Designing a nanobody against Cadherin-19

The target was a cadherin domain of human Cadherin-19: GWVWNQFFVPEEMNTTSHHIGQLRSDLDNGNNSFQYKLLGAGAGSTFIIDERTGDIYAIQKLDREERSLYILRAQVIDIATGRAVEPESEFVIKVSDINDNEPKF
The binder was a nanobody, which started as: QVQLVESGGGLVQAGDSLRVSCAGSGFTLSDYLLGWFRQAPGKEREFVASIFGPNPTHYADSVRGRFTISRDNAESMMYLQMNSLKPEDTAVYYCAATSPRKANIYDEEGYEYWGQGTQVTVSS

Predicted starting complex, target first:
Amino acid sequence: GWVWNQFFVPEEMNTTSHHIGQLRSDLDNGNNSFQYKLLGAGAGSTFIIDERTGDIYAIQKLDREERSLYILRAQVIDIATGRAVEPESEFVIKVSDINDNEPKF
Amino acid sequence: QVQLVESGGGLVQAGDSLRVSCAGSGFTLSDYLLGWFRQAPGKEREFVASIFGPNPTHYADSVRGRFTISRDNAESMMYLQMNSLKPEDTAVYYCAATSPRKANIYDEEGYEYWGQGTQVTVSS
């Protein structure tokens, strides 16, 4: 099955490469037999996925007031057979406030 | 002004390797989304590969495992190493570049600048 955590990305970063987290199948033993794909609004333009590892990166500056949440879909394909390894899964990336890591009362 | 010039195309046999190159000028390669596209006769131009800064590279399914995109920022060069070539790889290969705003890496419409193309022909 899919192994993932809820994803957060800080808004207003001045980089074009920010690692968000990783989507992976627990059947993936690291032998590069799987291809991870990212689908949905923002896939390929705002967010990209390392097709070998399932690592997700933000490649655009994000504005929480413009859009605070992205709903995306993940696929994992066996390269040799072309068949899905897991059912397609929906997941969420949340845009967090630039100061979310500071204590709040 | 951004300019892109491809080179290294030619006629090869199925199973051979070939490297095509793209010389860029007027921009810093590491700041731009860079891509290779190809167009076979009578078909639409299609995505082949992309590279953008330190981010992972991407490939079309039809070339995955056979082609490798790379760049040399100091020499302002982008490369496409093509191994295990097949007749269906026959096409004009184009390098493309764009500043990294709202461009989908897979879509030719997102790329602002294009080279003239280099012909690759793979005979059986």
Every structure and every effect on binding described here was computed by a structure prediction model judging its own modelled interfaces, and none was measured.

The first variant carried T57I/Y106Q, and it ranked far lower than the starting design, which therefore stayed the working design, meaning the best so far. Thr57, in the second CDR loop, had made no steady contact with the target. Tyr106, in the third, had rested on the target's Gly44. The model couldn't place the variant reliably, so its new contacts can't be read. Swapping an aromatic ring for a polar amide at 106 may have cost contact, but the pair can't be separated.

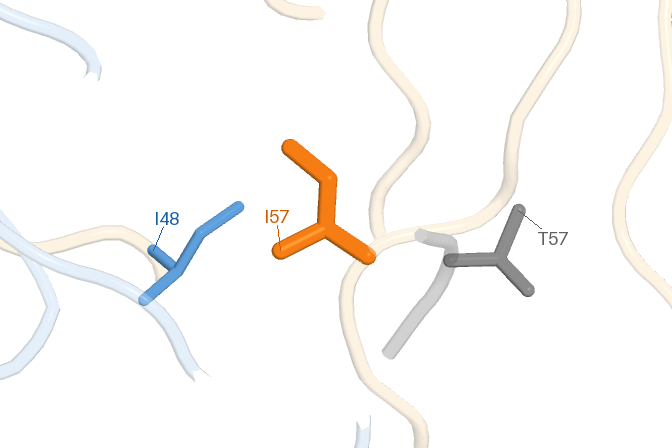
T57I laid onto the earlier design's pose, with the old side chain in gray, the new one in orange and the target's Ile48 in blue. Here and below, any dashes link polar atoms that lie close in one sampled model; some don't hold up in repeat predictions, and the text doesn't count them.

Next came G53L/Y59S, both in the second CDR loop. This variant ranked higher and became the working design. Gly53 had touched nothing steadily, while Leu53 gained a backbone hydrogen bond to the target's Ser17. Tyr59 had only grazed Glu51 of the target. Ser59 hydrogen bonded through its backbone to Gln35 and Glu51, and through its side chain to Glu51. The whole pose shifted too: binder Phe52 gained contact with Ser17 and Ile48, while Asn55 lost its hydrogen bonds to Thr16 and Ser17. A small hydroxyl probably suits the acidic Glu51 better than a bulky ring, though Leu53 may have helped.

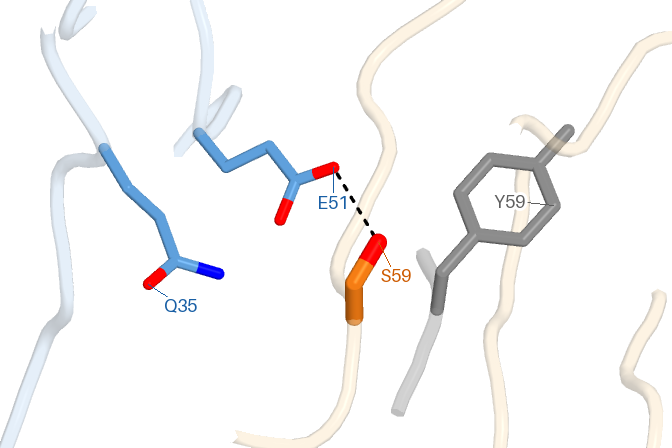
Y59S beside the target's Gln35 and Glu51.

P56N/T57P followed, and that variant ranked far lower, so the working design was kept. Pro56 had sat against the target's Ile48, Asp50 and Tyr57. Thr57, since the shift in pose, had paired with Glu51 backbone to backbone and hydrogen bonded to it through its side chain. Again the model gave no trustworthy placement. Proline has neither a backbone N-H nor a hydroxyl, so it likely couldn't replace what Thr57 did, but Asn56 may share the blame.

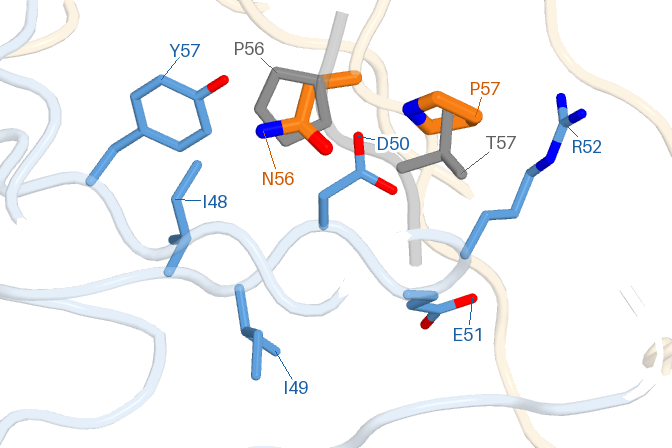
P56N and T57P, with the target's Ile48, Ile49, Asp50, Glu51, Arg52 and Tyr57.

With P56V/R101L, the variant ranked about level, and the working design did not change. Val56 held the same three target residues as Pro56, Ile48, Asp50 and Tyr57, presumably because both side chains are compact and nonpolar. In the third CDR loop, Arg101 had merely brushed Gln60. Leu101 lay against Ser45 and formed a backbone hydrogen bond to Gln60, while Leu53 lost its own to Ser17.

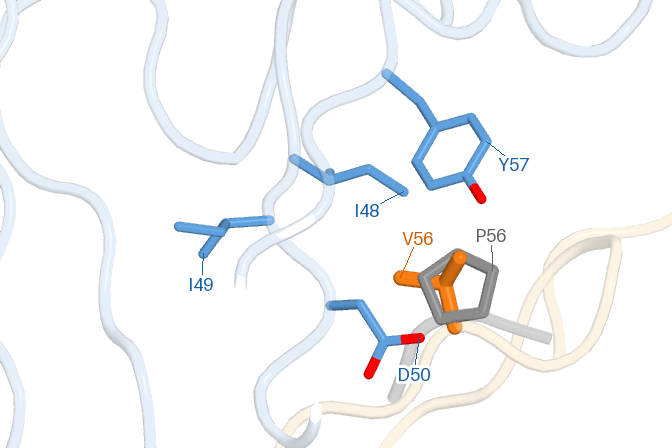
P56V beside the target's Ile48, Ile49, Asp50 and Tyr57.

P56V returned in the next variant, this time as P56V/N104R. It ranked higher and became the working design. Val56 again kept the contacts of Pro56. Arg104, in the third CDR loop, skimmed the target's Gly44 and Ser45 much as Asn104 had. Nearby, Ala103 gained a backbone hydrogen bond to Gln60, but Phe52 and Leu53 both lost contacts with Ser17. That balance doesn't clearly explain the gain, and neither substitution can claim it alone.

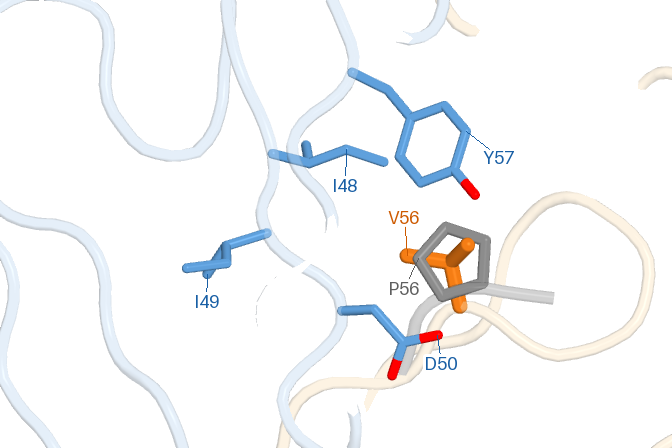
P56V in its second pairing, with the target's Ile48, Ile49, Asp50 and Tyr57.

The F52L/P100T variant ranked lower, leaving the working design in place. Phe52, in the second CDR loop, had pressed on the target's Thr16 and Ile59; Leu52 touched Ile48 and Ile59 instead. Pro100, in the third, had covered Ile59 and made a backbone hydrogen bond to Gln60, whereas Thr100 only grazed this area. The likeliest reason is a loss of nonpolar contact around Ile59, with both substitutions under suspicion.

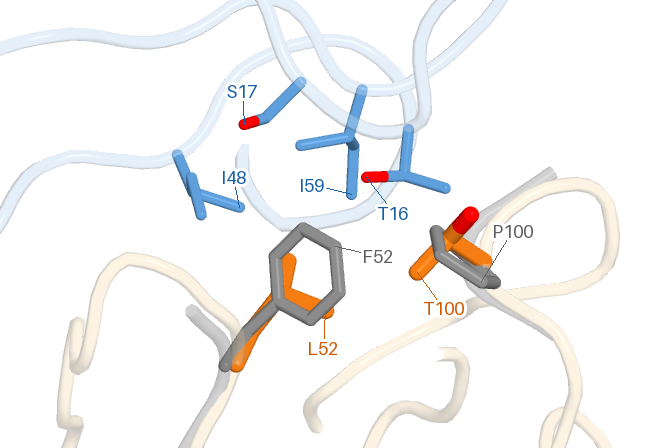
F52L and P100T, with the target's Thr16, Ser17, Ile48 and Ile59.

T57Y/H58Y put two tyrosines side by side in the second CDR loop. The variant ranked far lower, and the working design stood. Thr57 had held Glu51 through both backbone and side chain; Tyr57 gave that up and lay on the target's Arg52. His58 had rested on Ile48, with its side chain hydrogen bonded to the backbone of Ile49. Tyr58 kept that hydrogen bond but moved its packing to Glu51. Neighbors suffered as well, with Val56 losing Ile48 and Tyr57, and Ser59 losing Gln35. Two bulky rings were probably too much for this stretch.

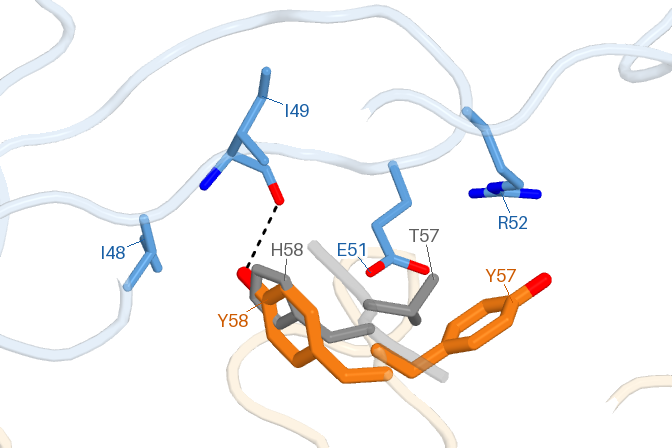
T57Y and H58Y, with the target's Ile48, Ile49, Glu51 and Arg52.

The N55Y/S59T variant ranked about level, so nothing was carried forward. Asn55 had skimmed the target's Asp50 and Arg52, and Tyr55 skimmed only Asp50. Thr59 reproduced every hydrogen bond of Ser59, to Gln35 and Glu51 alike. That fits the idea that a small side chain with a hydroxyl is what counts at 59.

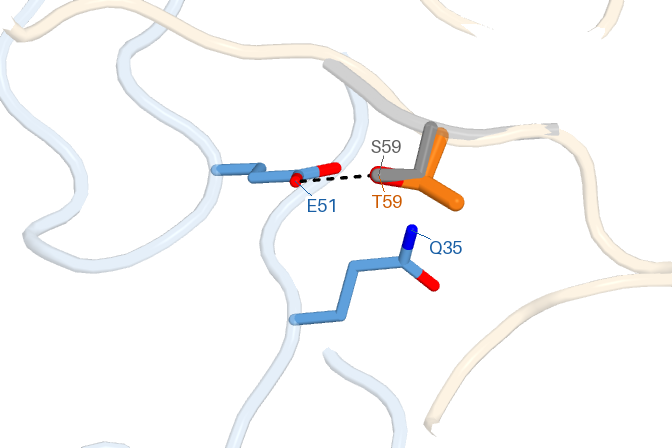
S59T beside the target's Gln35 and Glu51.

Three substitutions came together in L53G/H58N/R101K. The variant ranked higher and became the working design. Leu53 had touched the target's Tyr57, and the restored Gly53 touched nothing steadily. Asn58 kept the side-chain hydrogen bond to the backbone of Ile49 but lost His58's contact with Ile48. Lys101 grazed Ile59 and Gln60 just as Arg101 had. Phe52 regained Ser17, yet Val56 and Pro100 each lost a contact. On paper more was lost than won, so the contacts don't explain the improvement.

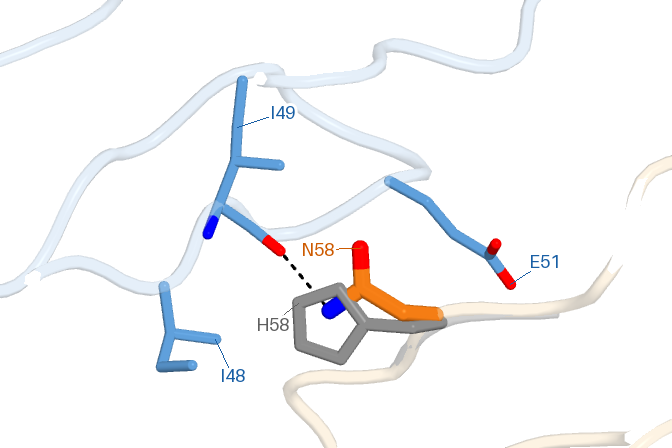
H58N beside the target's Ile48, Ile49 and Glu51.

S59Y/K101R was tried on that design. The variant ranked lower, and the working design remained. Tyr59 kept a backbone hydrogen bond to the target's Glu51 but lost the one to Gln35 and the side-chain one to Glu51. Thr57 also lost its side-chain hydrogen bond to Glu51. Arg101 brushed a few more target residues, among them Met13 and Lys61. Tyrosine has a hydroxyl too, so its size is the likelier problem.

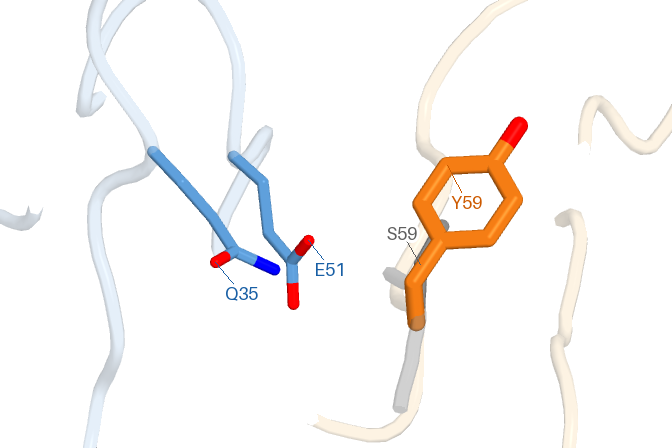
S59Y beside the target's Gln35 and Glu51.

Position 59 changed again in S59V/P100E, a variant that ranked far lower and was set aside. Val59 preserved both backbone hydrogen bonds, to Gln35 and Glu51, but had no hydroxyl with which to hydrogen bond to Glu51. Glu100 lost the backbone hydrogen bond that Pro100 had made to Gln60. New contacts from Phe52 and Pro54 to the target's Tyr57 didn't make up for this. The missing hydroxyl is a reasonable suspect, but Glu100 could have done as much harm.

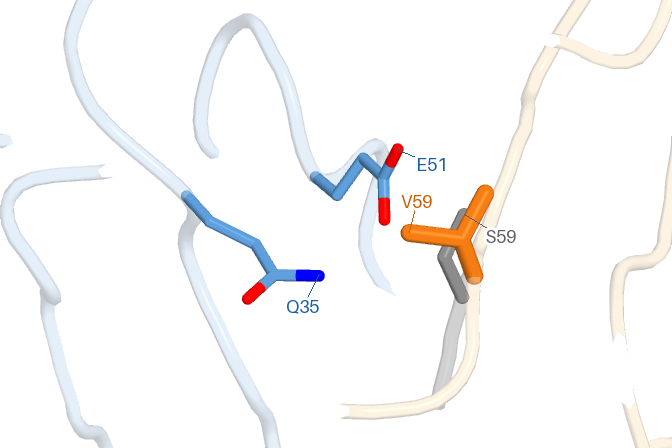
S59V beside the target's Gln35 and Glu51.

In the third CDR loop, K101D/I105R gave a variant that ranked far lower, so the working design was retained. Asp101 grazed only Gln60. Arg105 kept what Ile105 had: the backbone pairing with the target's Gly44, and contact with Gly44 and Ile48. The contact list therefore doesn't show the damage. One plausible reading is that a charged side chain sits poorly against nonpolar Ile48.

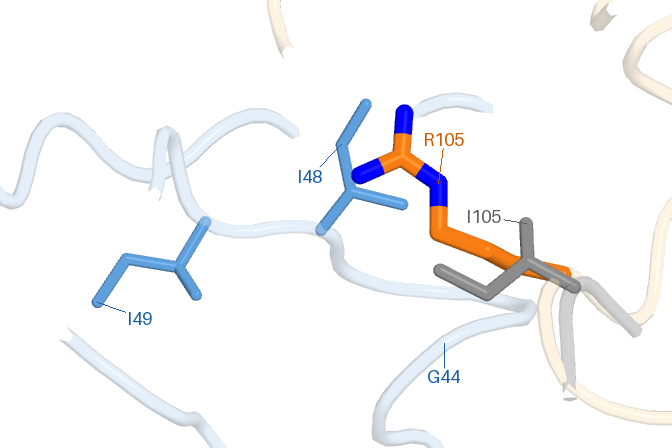
I105R beside the target's Gly44, Ile48 and Ile49.

The L29F/K101R variant ranked about level, and the working design was unchanged. Residue 29, in the first CDR loop, made no steady contact as either leucine or phenylalanine. Arg101 brushed the target's Ile59 and Gln60 exactly as Lys101 did, and both carry a positive charge, which may be why little changed.

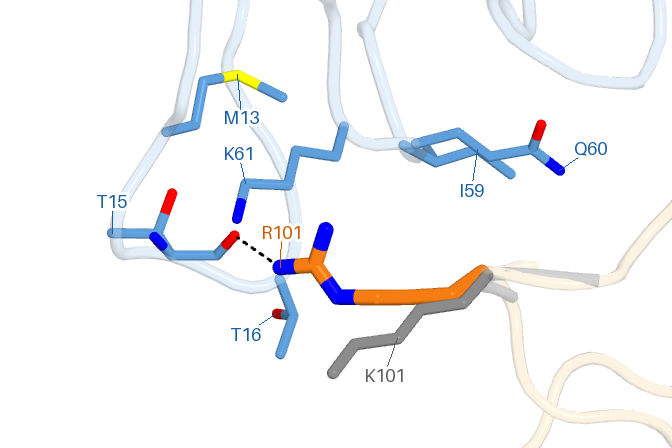
K101R, with the target's Met13, Thr15, Thr16, Ile59, Gln60 and Lys61.

N58Q/K101L/A103G was another triple. The variant ranked lower and was not carried forward. Gln58 still hydrogen bonded through its side chain to the backbone of Ile49, Leu101 still skimmed Ile59 and Gln60, and Gly103 still made its backbone hydrogen bond to Gln60. Phe52 and Val56 even gained contact with Ile48. Nothing in the contacts accounts for the drop, and no one substitution can be singled out.

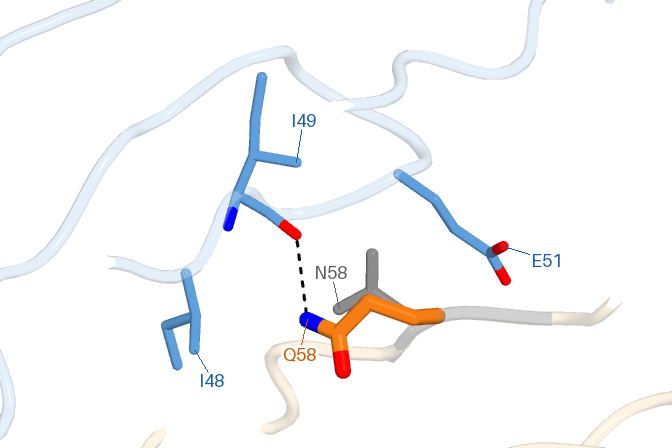
N58Q beside the target's Ile48, Ile49 and Glu51.

S59Y came back alongside a new partner in S59Y/S99R. This variant ranked far lower, and the working design held. Tyr59 showed the same losses as before: the backbone hydrogen bond to Gln35 and the side-chain one to Glu51, along with Thr57's side-chain hydrogen bond. Residue 99, in the third CDR loop, had no steady target contact as serine or arginine. The bulk of Tyr59 again seems a fair suspect, though Arg99 could have added to the harm in ways the contacts don't show.

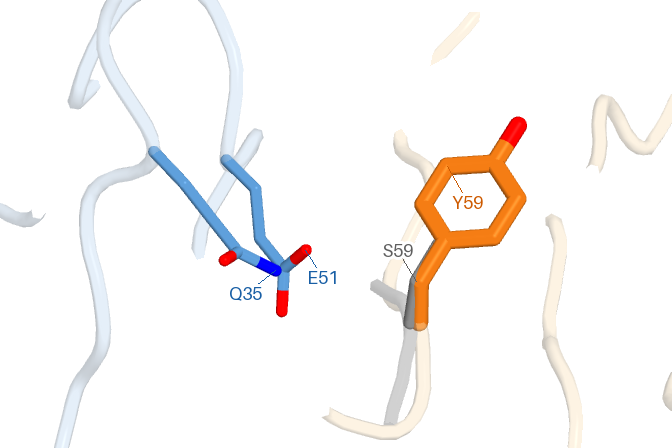
S59Y in its second pairing, with the target's Gln35 and Glu51.

R104E/I105P changed two neighbors in the third CDR loop. The variant ranked far lower, and the working design stayed. Arg104 had skimmed Gly44 and Ser45, while Ile105 had paired with Gly44 through its backbone and covered Gly44 and Ile48. The model could not settle on a placement for the variant. Proline's missing backbone N-H probably disturbed the pairing with Gly44, but the charge reversal at 104 was never tested alone.

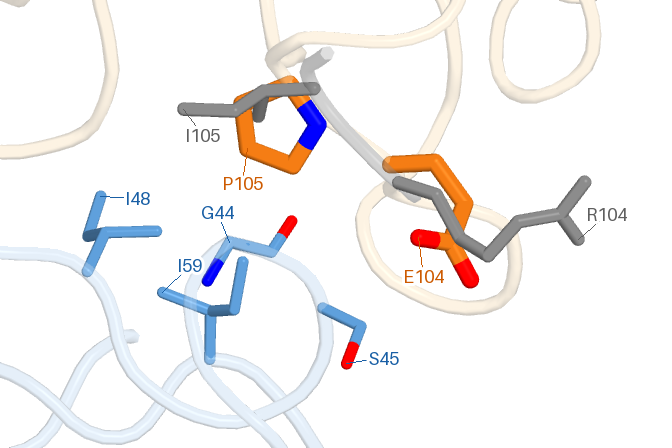
R104E and I105P, with the target's Gly44, Ser45, Ile48 and Ile59.

The best design overall was the L53G/H58N/R101K variant, predicted to rank far higher than the start. It differs from the start by Y59S, P56V, N104R, H58N and R101K: QVQLVESGGGLVQAGDSLRVSCAGSGFTLSDYLLGWFRQAPGKEREFVASIFGPNVTNSADSVRGRFTISRDNAESMMYLQMNSLKPEDTAVYYCAATSPKKARIYDEEGYEYWGQGTQVTVSS

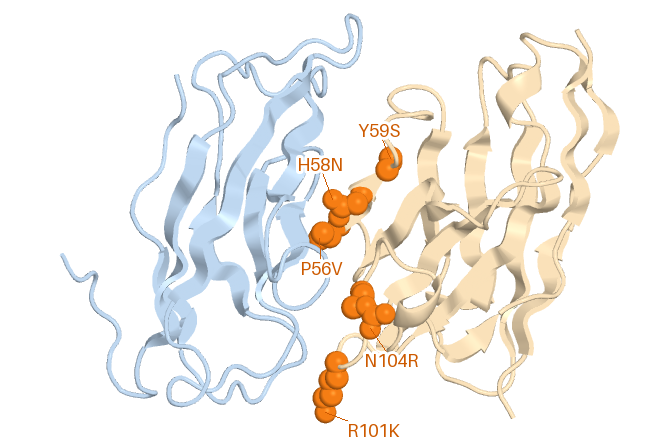
The whole final complex, with the target in pale blue, the binder in pale orange and the side chains that differ from the start as orange spheres.

So what does this target want from a binder? The predictions favor a second CDR loop that lies snugly along the target's Ile48 to Arg52 strand edge. Position 59 wants a small side chain with a hydroxyl, serine or threonine; tyrosine and valine appeared only in weaker designs. Position 57 wants threonine, to hold Glu51, since isoleucine, proline and tyrosine all came with large drops, though always in pairs. Position 56 accepts compact nonpolar residues, valine or proline. Position 58 does best with asparagine reaching the backbone of Ile49, and glutamine made the same hydrogen bond without the same success.

Around the target's Ile59 and Gln60, the predictions favor phenylalanine at 52 and proline at 100. At Gly44 and Ile48 they favor isoleucine at 105, avoiding arginine and proline, and tyrosine at 106. Position 101 tolerates lysine or arginine, while aspartate there came with a large drop, in company with I105R. Arginine at 104 arrived with a gain that its light contacts don't explain. In the framework, Asp61 forms a salt bridge with the target's Lys37 and Arg64 hydrogen bonds to Gln35; neither was varied, so keeping them is the cautious choice. Most substitutions were tested in company, so these preferences are leads to test one at a time.